# Nanobody substitutions against a cyanobacterial TPR protein

The target is a tetratricopeptide TPR_1 repeat-containing protein from Cyanophyceae, possibly just one domain of it. Its site is mostly helical and mixes aromatic and aliphatic side chains with polar ones.

Target sequence: MTSFDKTADPTNSYQIWFARGAALANSGHYLEALANLNKAVTIREDDPSSWVLRAVVLVHLERYSEALSSCEKALELDSKHQEAWLIRGAALHYLGRYQQSYTSYNKALGMNQQSWWQRITQTWYKLRGIQDPDKMNKVA

Starting nanobody: QVQLQESGGGLVQAGGSLRLSCAASGSISRFFVMTWYRQAPGKQREWVATMFVGGLTKYASSVEGRFTLSRDNAKNTVYLQMNSLKPEDTAVYYCNLGQGFEEYWGQGTQVTVSS

The predicted pose of the binder on its target:
Amino acid sequence: MTSFDKTADPTNSYQIWFARGAALANSGHYLEALANLNKAVTIREDDPSSWVLRAVVLVHLERYSEALSSCEKALELDSKHQEAWLIRGAALHYLGRYQQSYTSYNKALGMNQQSWWQRITQTWYKLRGIQDPDKMNKVA
Amino acid sequence: QVQLQESGGGLVQAGGSLRLSCAASGSISRFFVMTWYRQAPGKQREWVATMFVGGLTKYASSVEGRFTLSRDNAKNTVYLQMNSLKPEDTAVYYCNLGQGFEEYWGQGTQVTVSS
């Protein structure tokens, strides 16, 4: 087996896998999105946003235990990650762990009042190279 | 892509009740956050109420105790029960459903509360 594929720049490979994963998730192709996001988190394990997007995709695939594990990875990296708490709450609900689900949602709500969807969207735009329209307007 | 259709708005006298519906073209079980907003003429859109999957609900202080969110997964519909309506509740009401990094908006339904 030739090993020439191992010479690729890891930073460029991460951006490619994450961007493809995000685009596939946006199109509703969740299984393919997961495959790309799995490669992304393997290359850069220290990005909480990648773990959160992976968790979102896993919830859509009804793979709730894996989604919970992915949220917990994100929270190990950033214990204040609002979106990770939100998706953790959803995963725990579908797993029947209702008390932990409510605790997770309350942690998400107790943080910054800025829209949690805006925060996820801003991360997604940065990784795709698309400028966030709200930031372009420079509102206070 | 999911399409949202609000309905149930209309003209009602103060103290009356309305139930708004937000019907989705697909399953709502994949949405983690379901939110109602409203916008009165000449004002900014304001948050009314949010439901998380699992049933945790939060309401704006101006509507708490009067408005109740609910959902029916079998009908792919989110409801906003509005009781004890006041003229200041007059607005276009919008449904918003979120599934992670994506959100979907309805077209809005007019609620008019006369004194």
């Amino acid at each position: 087996m030739t090993s020439f594929d191992k010479t690729a720049d890891p930073t460029n490979s991460y951006q490619i896998w994450f961007a493809r994963g995000a685009a596939l998730a946006n199109s509703g192709h969740y299984l393919e999105a997961l495959a790309n996001l799995n490669k992304a988190v393997t290359i850069r394990e220290d990005d909480p946003s990648s773990w959160v997007l992976r968790a979102v995709v896993l919830v859509h695939l009804e793979r709730y235990s894996e989604a919970l594990s992915s949220c917990e990875k994100a929270l190990e990296l950033d214990s204040k990650h609002q979106e990770a708490w939100l998706i953790r709450g959803a995963a725990l609900h579908y797993l029947g762990r209702y008390q932990q689900s409510y605790t997770s949602y309350n942690k998400a709500l107790g943080m910054n009042q800025q829209s949690w969807w805006q925060r996820i969207t801003q991360t997604w735009y940065k990784l795709r190279g698309i400028q966030d329209p709200d930031k372009m307007n420079k509102v206070a | 892509q999911v399409q949202l259709q609000e309905s149930g708005g209309g003209l009602v006298q103060a103290g009356g009740s309305l139930r708004l519906s937000c019907a989705a073209s697909g399953s709502i079980s994949r949405f983690f956050v379901m939110t109602w907003y409203r916008q009165a003429p000449g004002k900014q859109r304001e948050w009314v109420a949010t439901m998380f999957v699992g049933g945790l609900t939060k309401y704006a202080s101006s509507v708490e105790g009067r408005f109740t969110l609910s959902r029916d997964n079998a009908k792919n519909t989110v409801y906003l029960q509005m009781n004890s309506l006041k003229p200041e509740d007059t607005a276009v009401y919008y449904c918003n459903l979120g599934q992670g990094f994506e959100e979907y908006w309805g077209q809005g339904t007019q609620v008019t509360v006369s004194s």

Every structure and outcome here comes from computation, not experiment. Numbering is sequential along each chain, rather than by an antibody scheme. Each mutant is compared with the parent, the best design so far, which stays in place unless a mutant improves on it.

## G54N, L56Q and Q99K

Problem: What happens with G54N and L56Q in CDR2, plus Q99K in CDR3?

Solution: The modelled interaction gets much stronger, and this mutant becomes the parent. Asn54 trades glycine's backbone hydrogen bond to target Tyr102 for packing against His93 and Tyr105. Gln56 keeps leucine's contacts with target Tyr102 and Tyr105, and adds a hydrogen bond to Asn106. Lys99 meets target His60 as glutamine did. Binder Phe101 gains a backbone hydrogen bond to His60, while binder Val53 loses its own to Tyr105. Amides plausibly suit this partly polar patch, though the credit is shared.

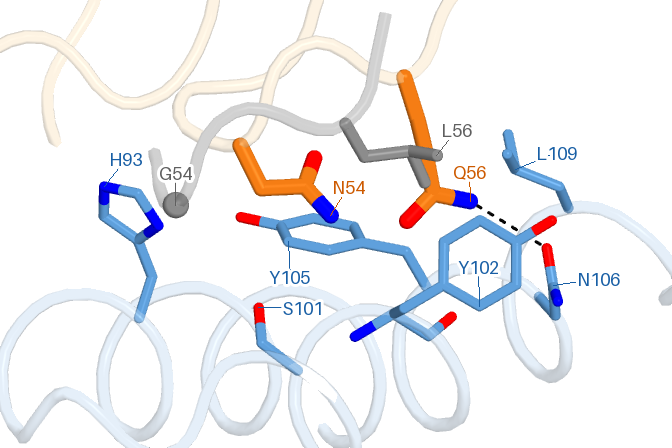
L56Q and G54N near target His93, Tyr102, Tyr105 and Asn106, with old side chains gray, new ones orange and target residues blue. These views use one predicted model apiece and draw its polar contacts as dashes; the description keeps to bonds found in a majority of the models.

## K58Y and E103P

Problem: How does the parent respond to K58Y in CDR2 with E103P in CDR3?

Solution: The mutant is predicted to bind far more weakly and cannot be placed reliably. In the parent, Lys58 lies against target Leu109 and Trp116, and Glu103 forms a salt bridge with target Arg128. Proline cannot make that bridge, and a rigid tyrosine may fit worse than flexible lysine.

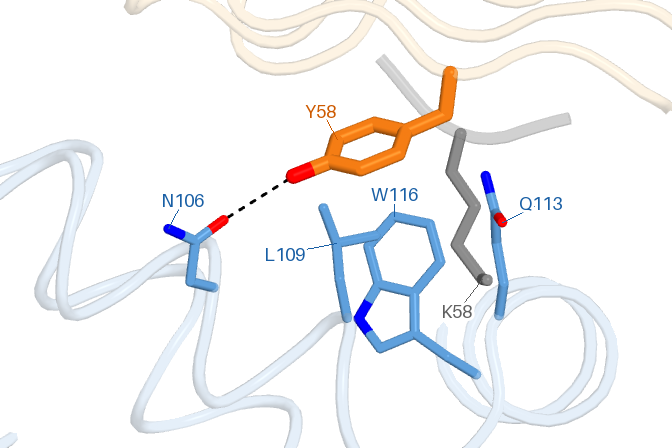
K58Y beside target Leu109 and Trp116.

## S29N and V33K

Problem: What do S29N and V33K, both in CDR1, do?

Solution: They are predicted to be helpful and are carried forward. Asn29 retains serine's backbone hydrogen bond to target Tyr94. Lys33 brushes target Trp117, whereas the parent's valine has no stable contact. Binder Phe101 gains contact with target Trp124, but binder Glu103 loses its salt bridge. These mixed changes do not clearly explain the gain.

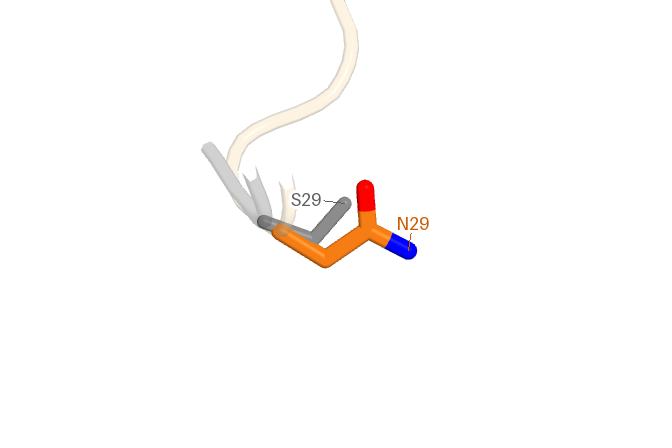
S29N, with no target residue near enough to draw.

## T57K and F101L

Problem: What follows from T57K in CDR2 and F101L in CDR3?

Solution: The modelled interaction gets much weaker, with no trustworthy pose. The parent's Thr57 only grazes target Leu109, but its Phe101 sits in a pocket that includes target Tyr30, Leu53, Val56, His60 and Trp124. Leucine probably cannot reproduce the packing of that flat ring.

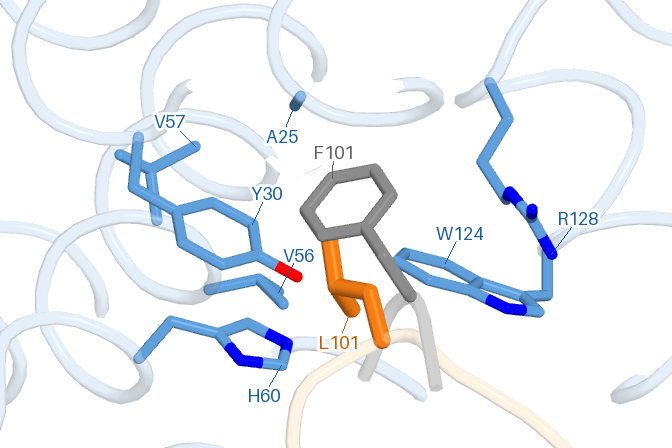
F101L, overlaid on the parent's pose, near target Tyr30, Val56, His60 and Trp124.

## R30K, F52W and E102D

Problem: How do R30K, F52W and E102D, one in each CDR, fare?

Solution: Although chemically conservative, they are predicted to be very harmful, leaving the binding mode uncertain. The parent's Arg30 backbone bonds to target Tyr94, and its Glu102 skims His60. Its Phe52 nestles among target Leu86, Tyr105, Leu109 and Trp116, where tryptophan may be too bulky.

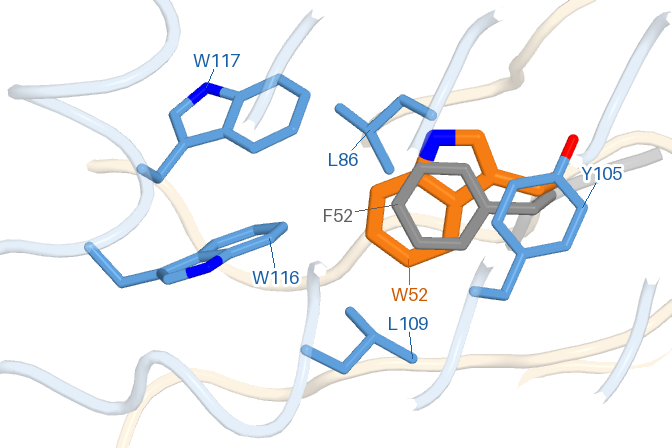
F52W, overlaid on the parent's pose, among target Leu86, Tyr105, Leu109 and Trp116.

## N54H and G100M

Problem: What is the effect of N54H in CDR2 with G100M in CDR3?

Solution: Much weaker binding is predicted, and no dependable pose emerges. Histidine replaces an asparagine resting against target His93 and Tyr105. The parent's Gly100 lightly contacts target Val56, His60 and Trp124. Such light contact need not mean spare room, and methionine may crowd the loop.

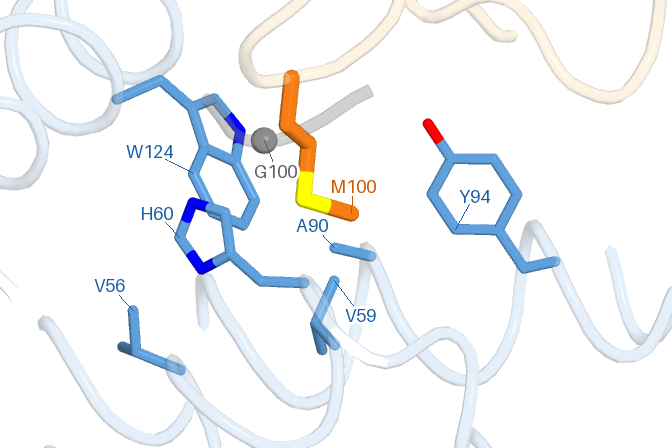
G100M near target Val56, His60 and Trp124.

## R30S, N54W and G100R

Problem: What about R30S in CDR1, N54W in CDR2 and G100R in CDR3?

Solution: The modelled interaction gets far weaker, and the placement is doubtful. Serine could in principle keep Arg30's backbone bond to target Tyr94. Added bulk seems likelier to matter, with tryptophan near target His93 and Tyr105, and charged arginine near Val56.

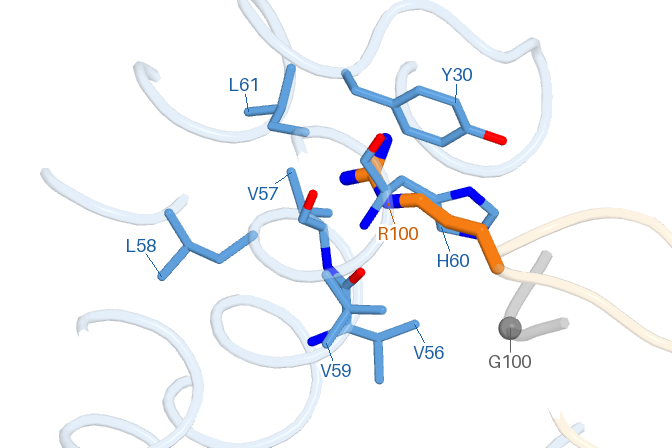
G100R, overlaid on the parent's pose, near target Val56, Val59 and His60.

## R30G and F32L

Problem: How does CDR1 respond to R30G and F32L?

Solution: This mutant is predicted to bind more tightly and becomes the parent. Gly30 gives up arginine's backbone bond to target Tyr94, only brushing Val59, Tyr64 and Tyr94. Leu32 meets target Val59, Ile87 and Ala90 more lightly than phenylalanine did.

The gains lie elsewhere. The binder's Phe31 takes over backbone bonding to Tyr94, its Gln56 reaches target Leu109, and its Glu102 hydrogen-bonds to target Tyr30. Meanwhile, Asn29 loses its bond to Tyr94, and Lys99 its packing against His60. Smaller side chains may let the loops settle better.

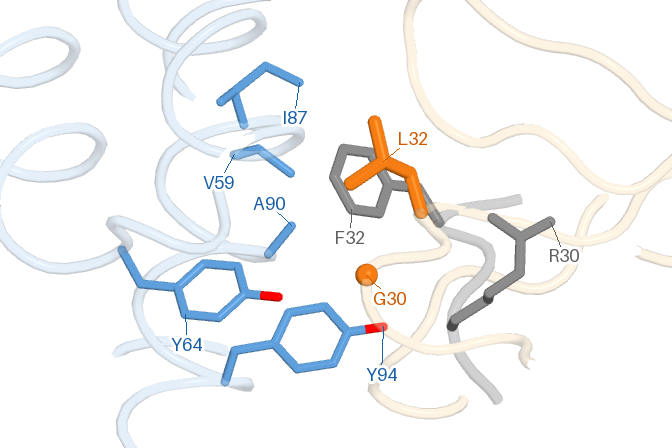
F32L and R30G near target Val59, Tyr64, Ile87, Ala90 and Tyr94.

## K33V and F52Y

Problem: What results from K33V in CDR1 and F52Y in CDR2?

Solution: The pair is predicted to be very harmful, yielding no credible complex. In this parent, Lys33 lies against target Trp117, which the shorter valine may reach less well. Tyrosine adds a hydroxyl to Phe52's largely nonpolar seat by target Leu86 and Leu109, where it may lack room or a partner.

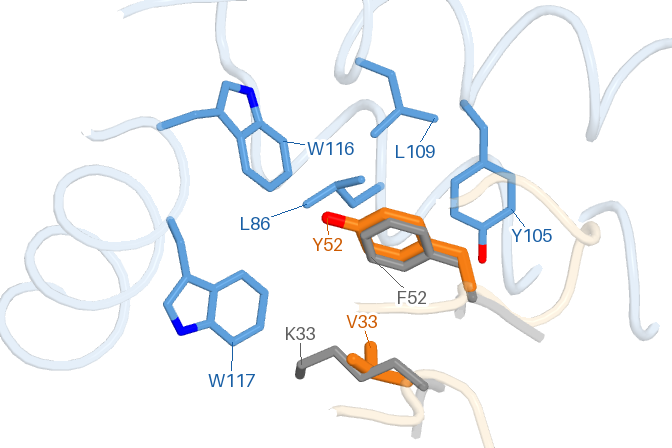
F52Y and K33V, overlaid on the parent's pose, near target Leu86, Tyr105, Leu109 and Trp117.

## I28Y and K58Y

Problem: How do I28Y in CDR1 and K58Y in CDR2 behave together?

Solution: Predicted binding is far weaker, and the pose is unresolved. The parent's Ile28 just reaches target Tyr94, while its Lys58 runs along Leu109 and Trp116. K58Y again accompanies a loss, which casts suspicion on it without isolating it.

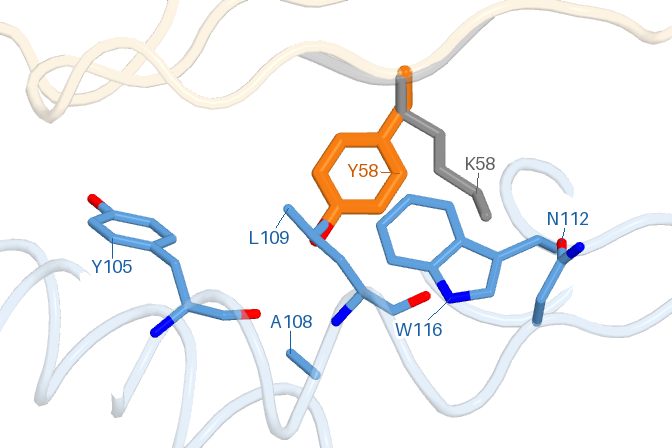
K58Y, overlaid on the parent's pose, near target Leu109 and Trp116.

## K33L and F101Y

Problem: What comes of K33L in CDR1 with F101Y in CDR3?

Solution: The modelled interaction gets much weaker, with no convincing placement. Leucine removes the charged chain beside target Trp117. Tyrosine keeps Phe101's ring, but its hydroxyl may not fit the pocket by target Ala25, Leu53 and Val57.

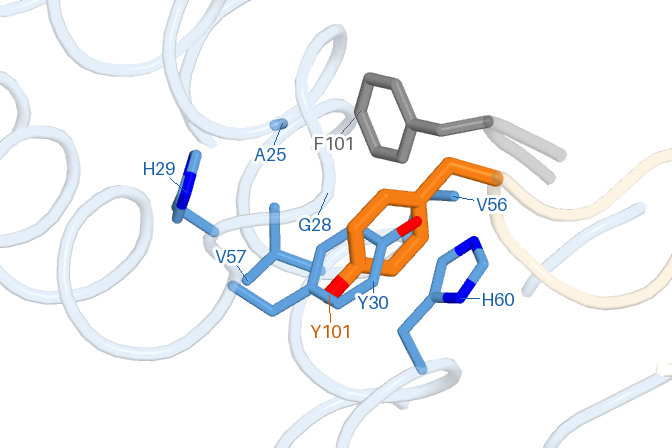
F101Y, overlaid on the parent's pose, near target Ala25, Tyr30, Val57 and His60.

## G30Y and F101W

Problem: What happens with G30Y in CDR1 and F101W in CDR3?

Solution: The mutant is expected to bind far more weakly, and its pose is unreliable. Tyrosine adds bulk where Gly30 skims target Val59, Tyr64 and Tyr94. Tryptophan may overfill Phe101's pocket or disturb its backbone bonds to target His60 and Arg128.

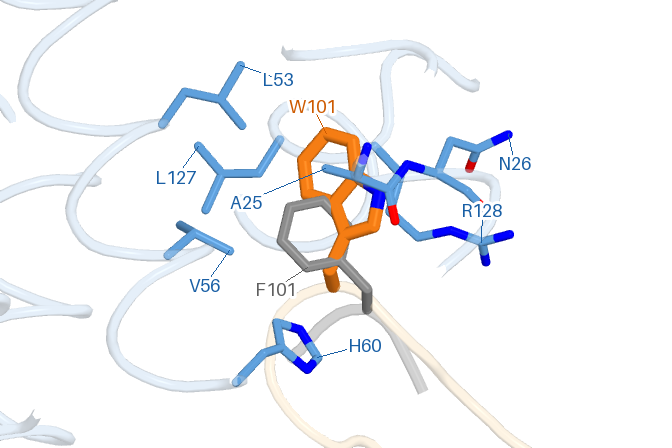
F101W near target Leu53, Val56, His60 and Arg128.

## T35N and G100Q

Problem: How do T35N in CDR1 and G100Q in CDR3 fare?

Solution: Both together are predicted to be very harmful, and no clear pose remains. Asparagine lacks the methyl group that may help Thr35 sit against target Trp117. Glutamine, though polar and uncharged, still needs space that Gly100 may not have beside target Val56 and Trp124.

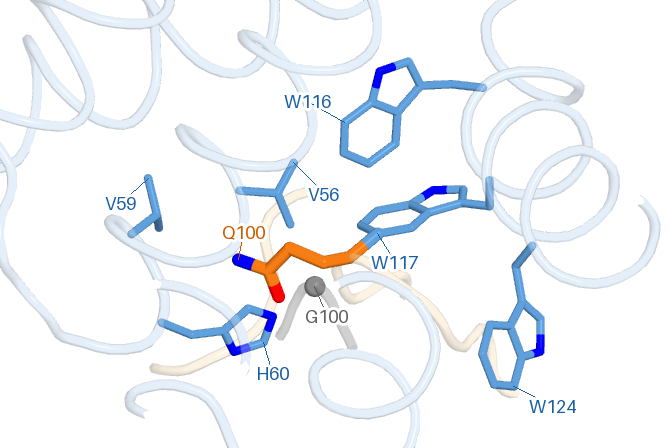
G100Q near target Val56, His60 and Trp124.

## L32P and F101L

Problem: What is the effect of L32P in CDR1 alongside F101L in CDR3?

Solution: The modelled interaction gets far weaker, with the binder's position in doubt. The parent's Leu32 makes only light contacts, including target Val59 and Ile87, but proline could distort the loop. Leucine again removes Phe101's ring from the pocket by target Tyr30 and Trp124.

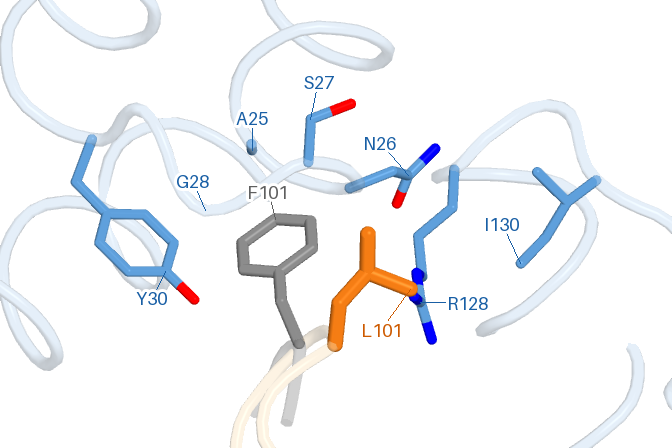
F101L, overlaid on the parent's pose, near target Ala25, Tyr30 and Arg128.

## K33R, K99R and G100L

Problem: What do K33R in CDR1 and K99R and G100L in CDR3 do?

Solution: A large drop in binding is predicted, without a dependable complex. The arginines preserve the charges of Lys33, against target Trp117, and Lys99, whose backbone bonds to target His60. Leucine is the more drastic change, again suggesting that position 100 needs glycine's size or flexibility.

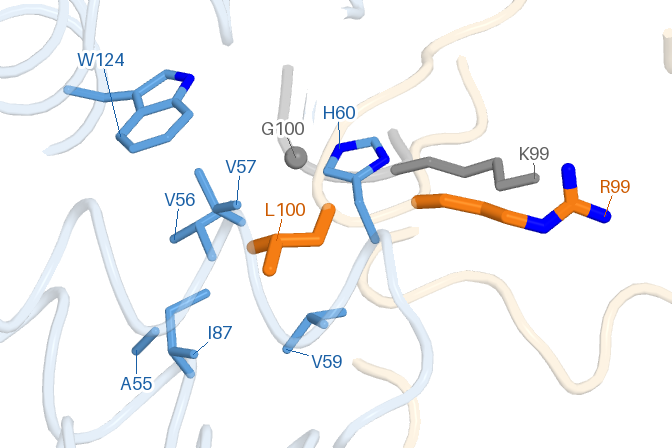
G100L and K99R, overlaid on the parent's pose, near target Val56, His60 and Trp124.

## F31V, F52M and V53Y

Problem: How does the parent take F31V in CDR1 with F52M and V53Y in CDR2?

Solution: They are predicted to be very harmful, and the pose is uncertain. Valine may shift Phe31's backbone away from target Tyr94. Methionine removes Phe52's ring beside target Tyr105 and Trp116, and tyrosine may overfill Val53's niche among target Ala90, His93 and Tyr94.

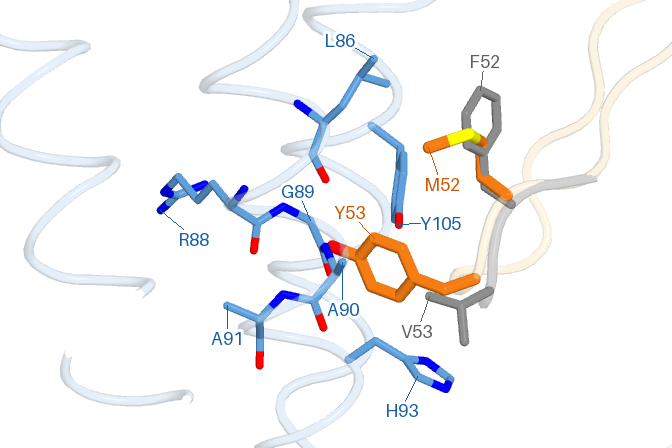
V53Y and F52M, overlaid on the parent's pose, near target Leu86, Ala90, His93 and Tyr105.

## G30A, N54V and T57E

Problem: What follows from G30A in CDR1 with N54V and T57E in CDR2?

Solution: The modelled interaction gets much weaker, leaving no reliable placement. The parent's Gly30 and Thr57 make only glancing contacts, which explain little. Branched, nonpolar valine may suit target His93 and Tyr105 less well than Asn54 does.

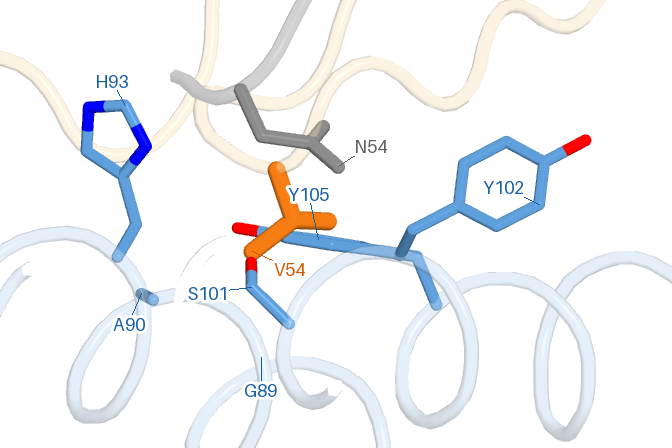
N54V, overlaid on the parent's pose, near target His93 and Tyr105.

## N29S and N54G

Problem: What happens when N29S in CDR1 and N54G in CDR2 restore the starting residues?

Solution: The mutant is predicted to bind far more weakly. Ser29 loses asparagine's faint contact with target Glu62. Gly54 only grazes target His93 and no longer meets Tyr105. The pose shifts, parting binder Thr35 from target Trp117, and binder Phe101 from Val57 and His60. Asn54 may therefore help seat the whole nanobody.

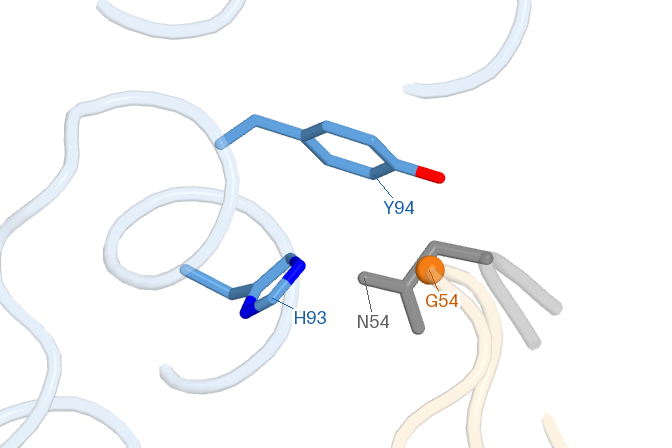
N54G, with the parent overlaid on the mutant's pose, near target His93 and Tyr94.

## The resulting nanobody

The best design carries S29N, R30G, F32L, V33K, G54N, L56Q and Q99K. Its interface is confidently modelled, and it is predicted to bind far more tightly than the start.

Final sequence: QVQLQESGGGLVQAGGSLRLSCAASGSINGFLKMTWYRQAPGKQREWVATMFVNGQTKYASSVEGRFTLSRDNAKNTVYLQMNSLKPEDTAVYYCNLGKGFEEYWGQGTQVTVSS

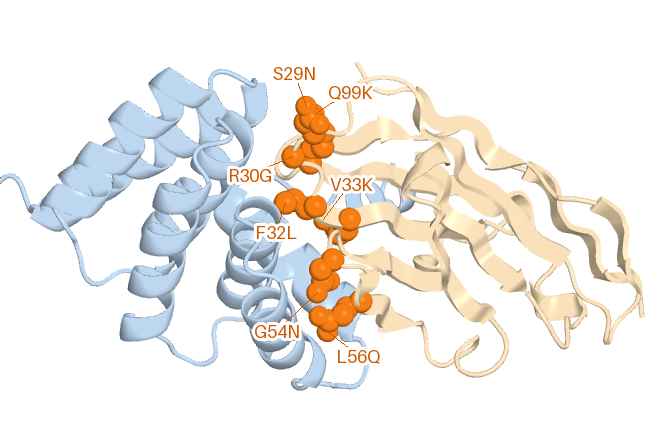
The whole final complex, with the target pale blue, the binder pale orange and side chains that differ from the start as orange spheres.

## What this target wants

No mutant isolates a single substitution, so these preferences are inferred. The predictions favor phenylalanine at binder position 101, in the pocket by target Tyr30, Val56, His60 and Trp124, and at 52, among target Leu86, Tyr105, Leu109 and Trp116.

In CDR2, they favor compact Val53, the amides Asn54 and Gln56 along target His93, Tyr105 and Asn106, and flexible Lys58. Target Trp117 is cradled by binder Lys33, Thr35, Tyr37, Trp47 and Thr50. Hydrogen bonds join the backbones of binder Phe31 and Lys99 to target Tyr94 and His60, and binder Glu102 and Glu103 to target Tyr30 and Tyr125. Framework Arg45 adds a salt bridge to target Asp134.

The predictions also favor glycine at binder positions 30 and 100, with leucine at 32. They argue against adding a side chain at 100, placing tyrosine at 58, or replacing Phe52 or Phe101, even with another aromatic residue.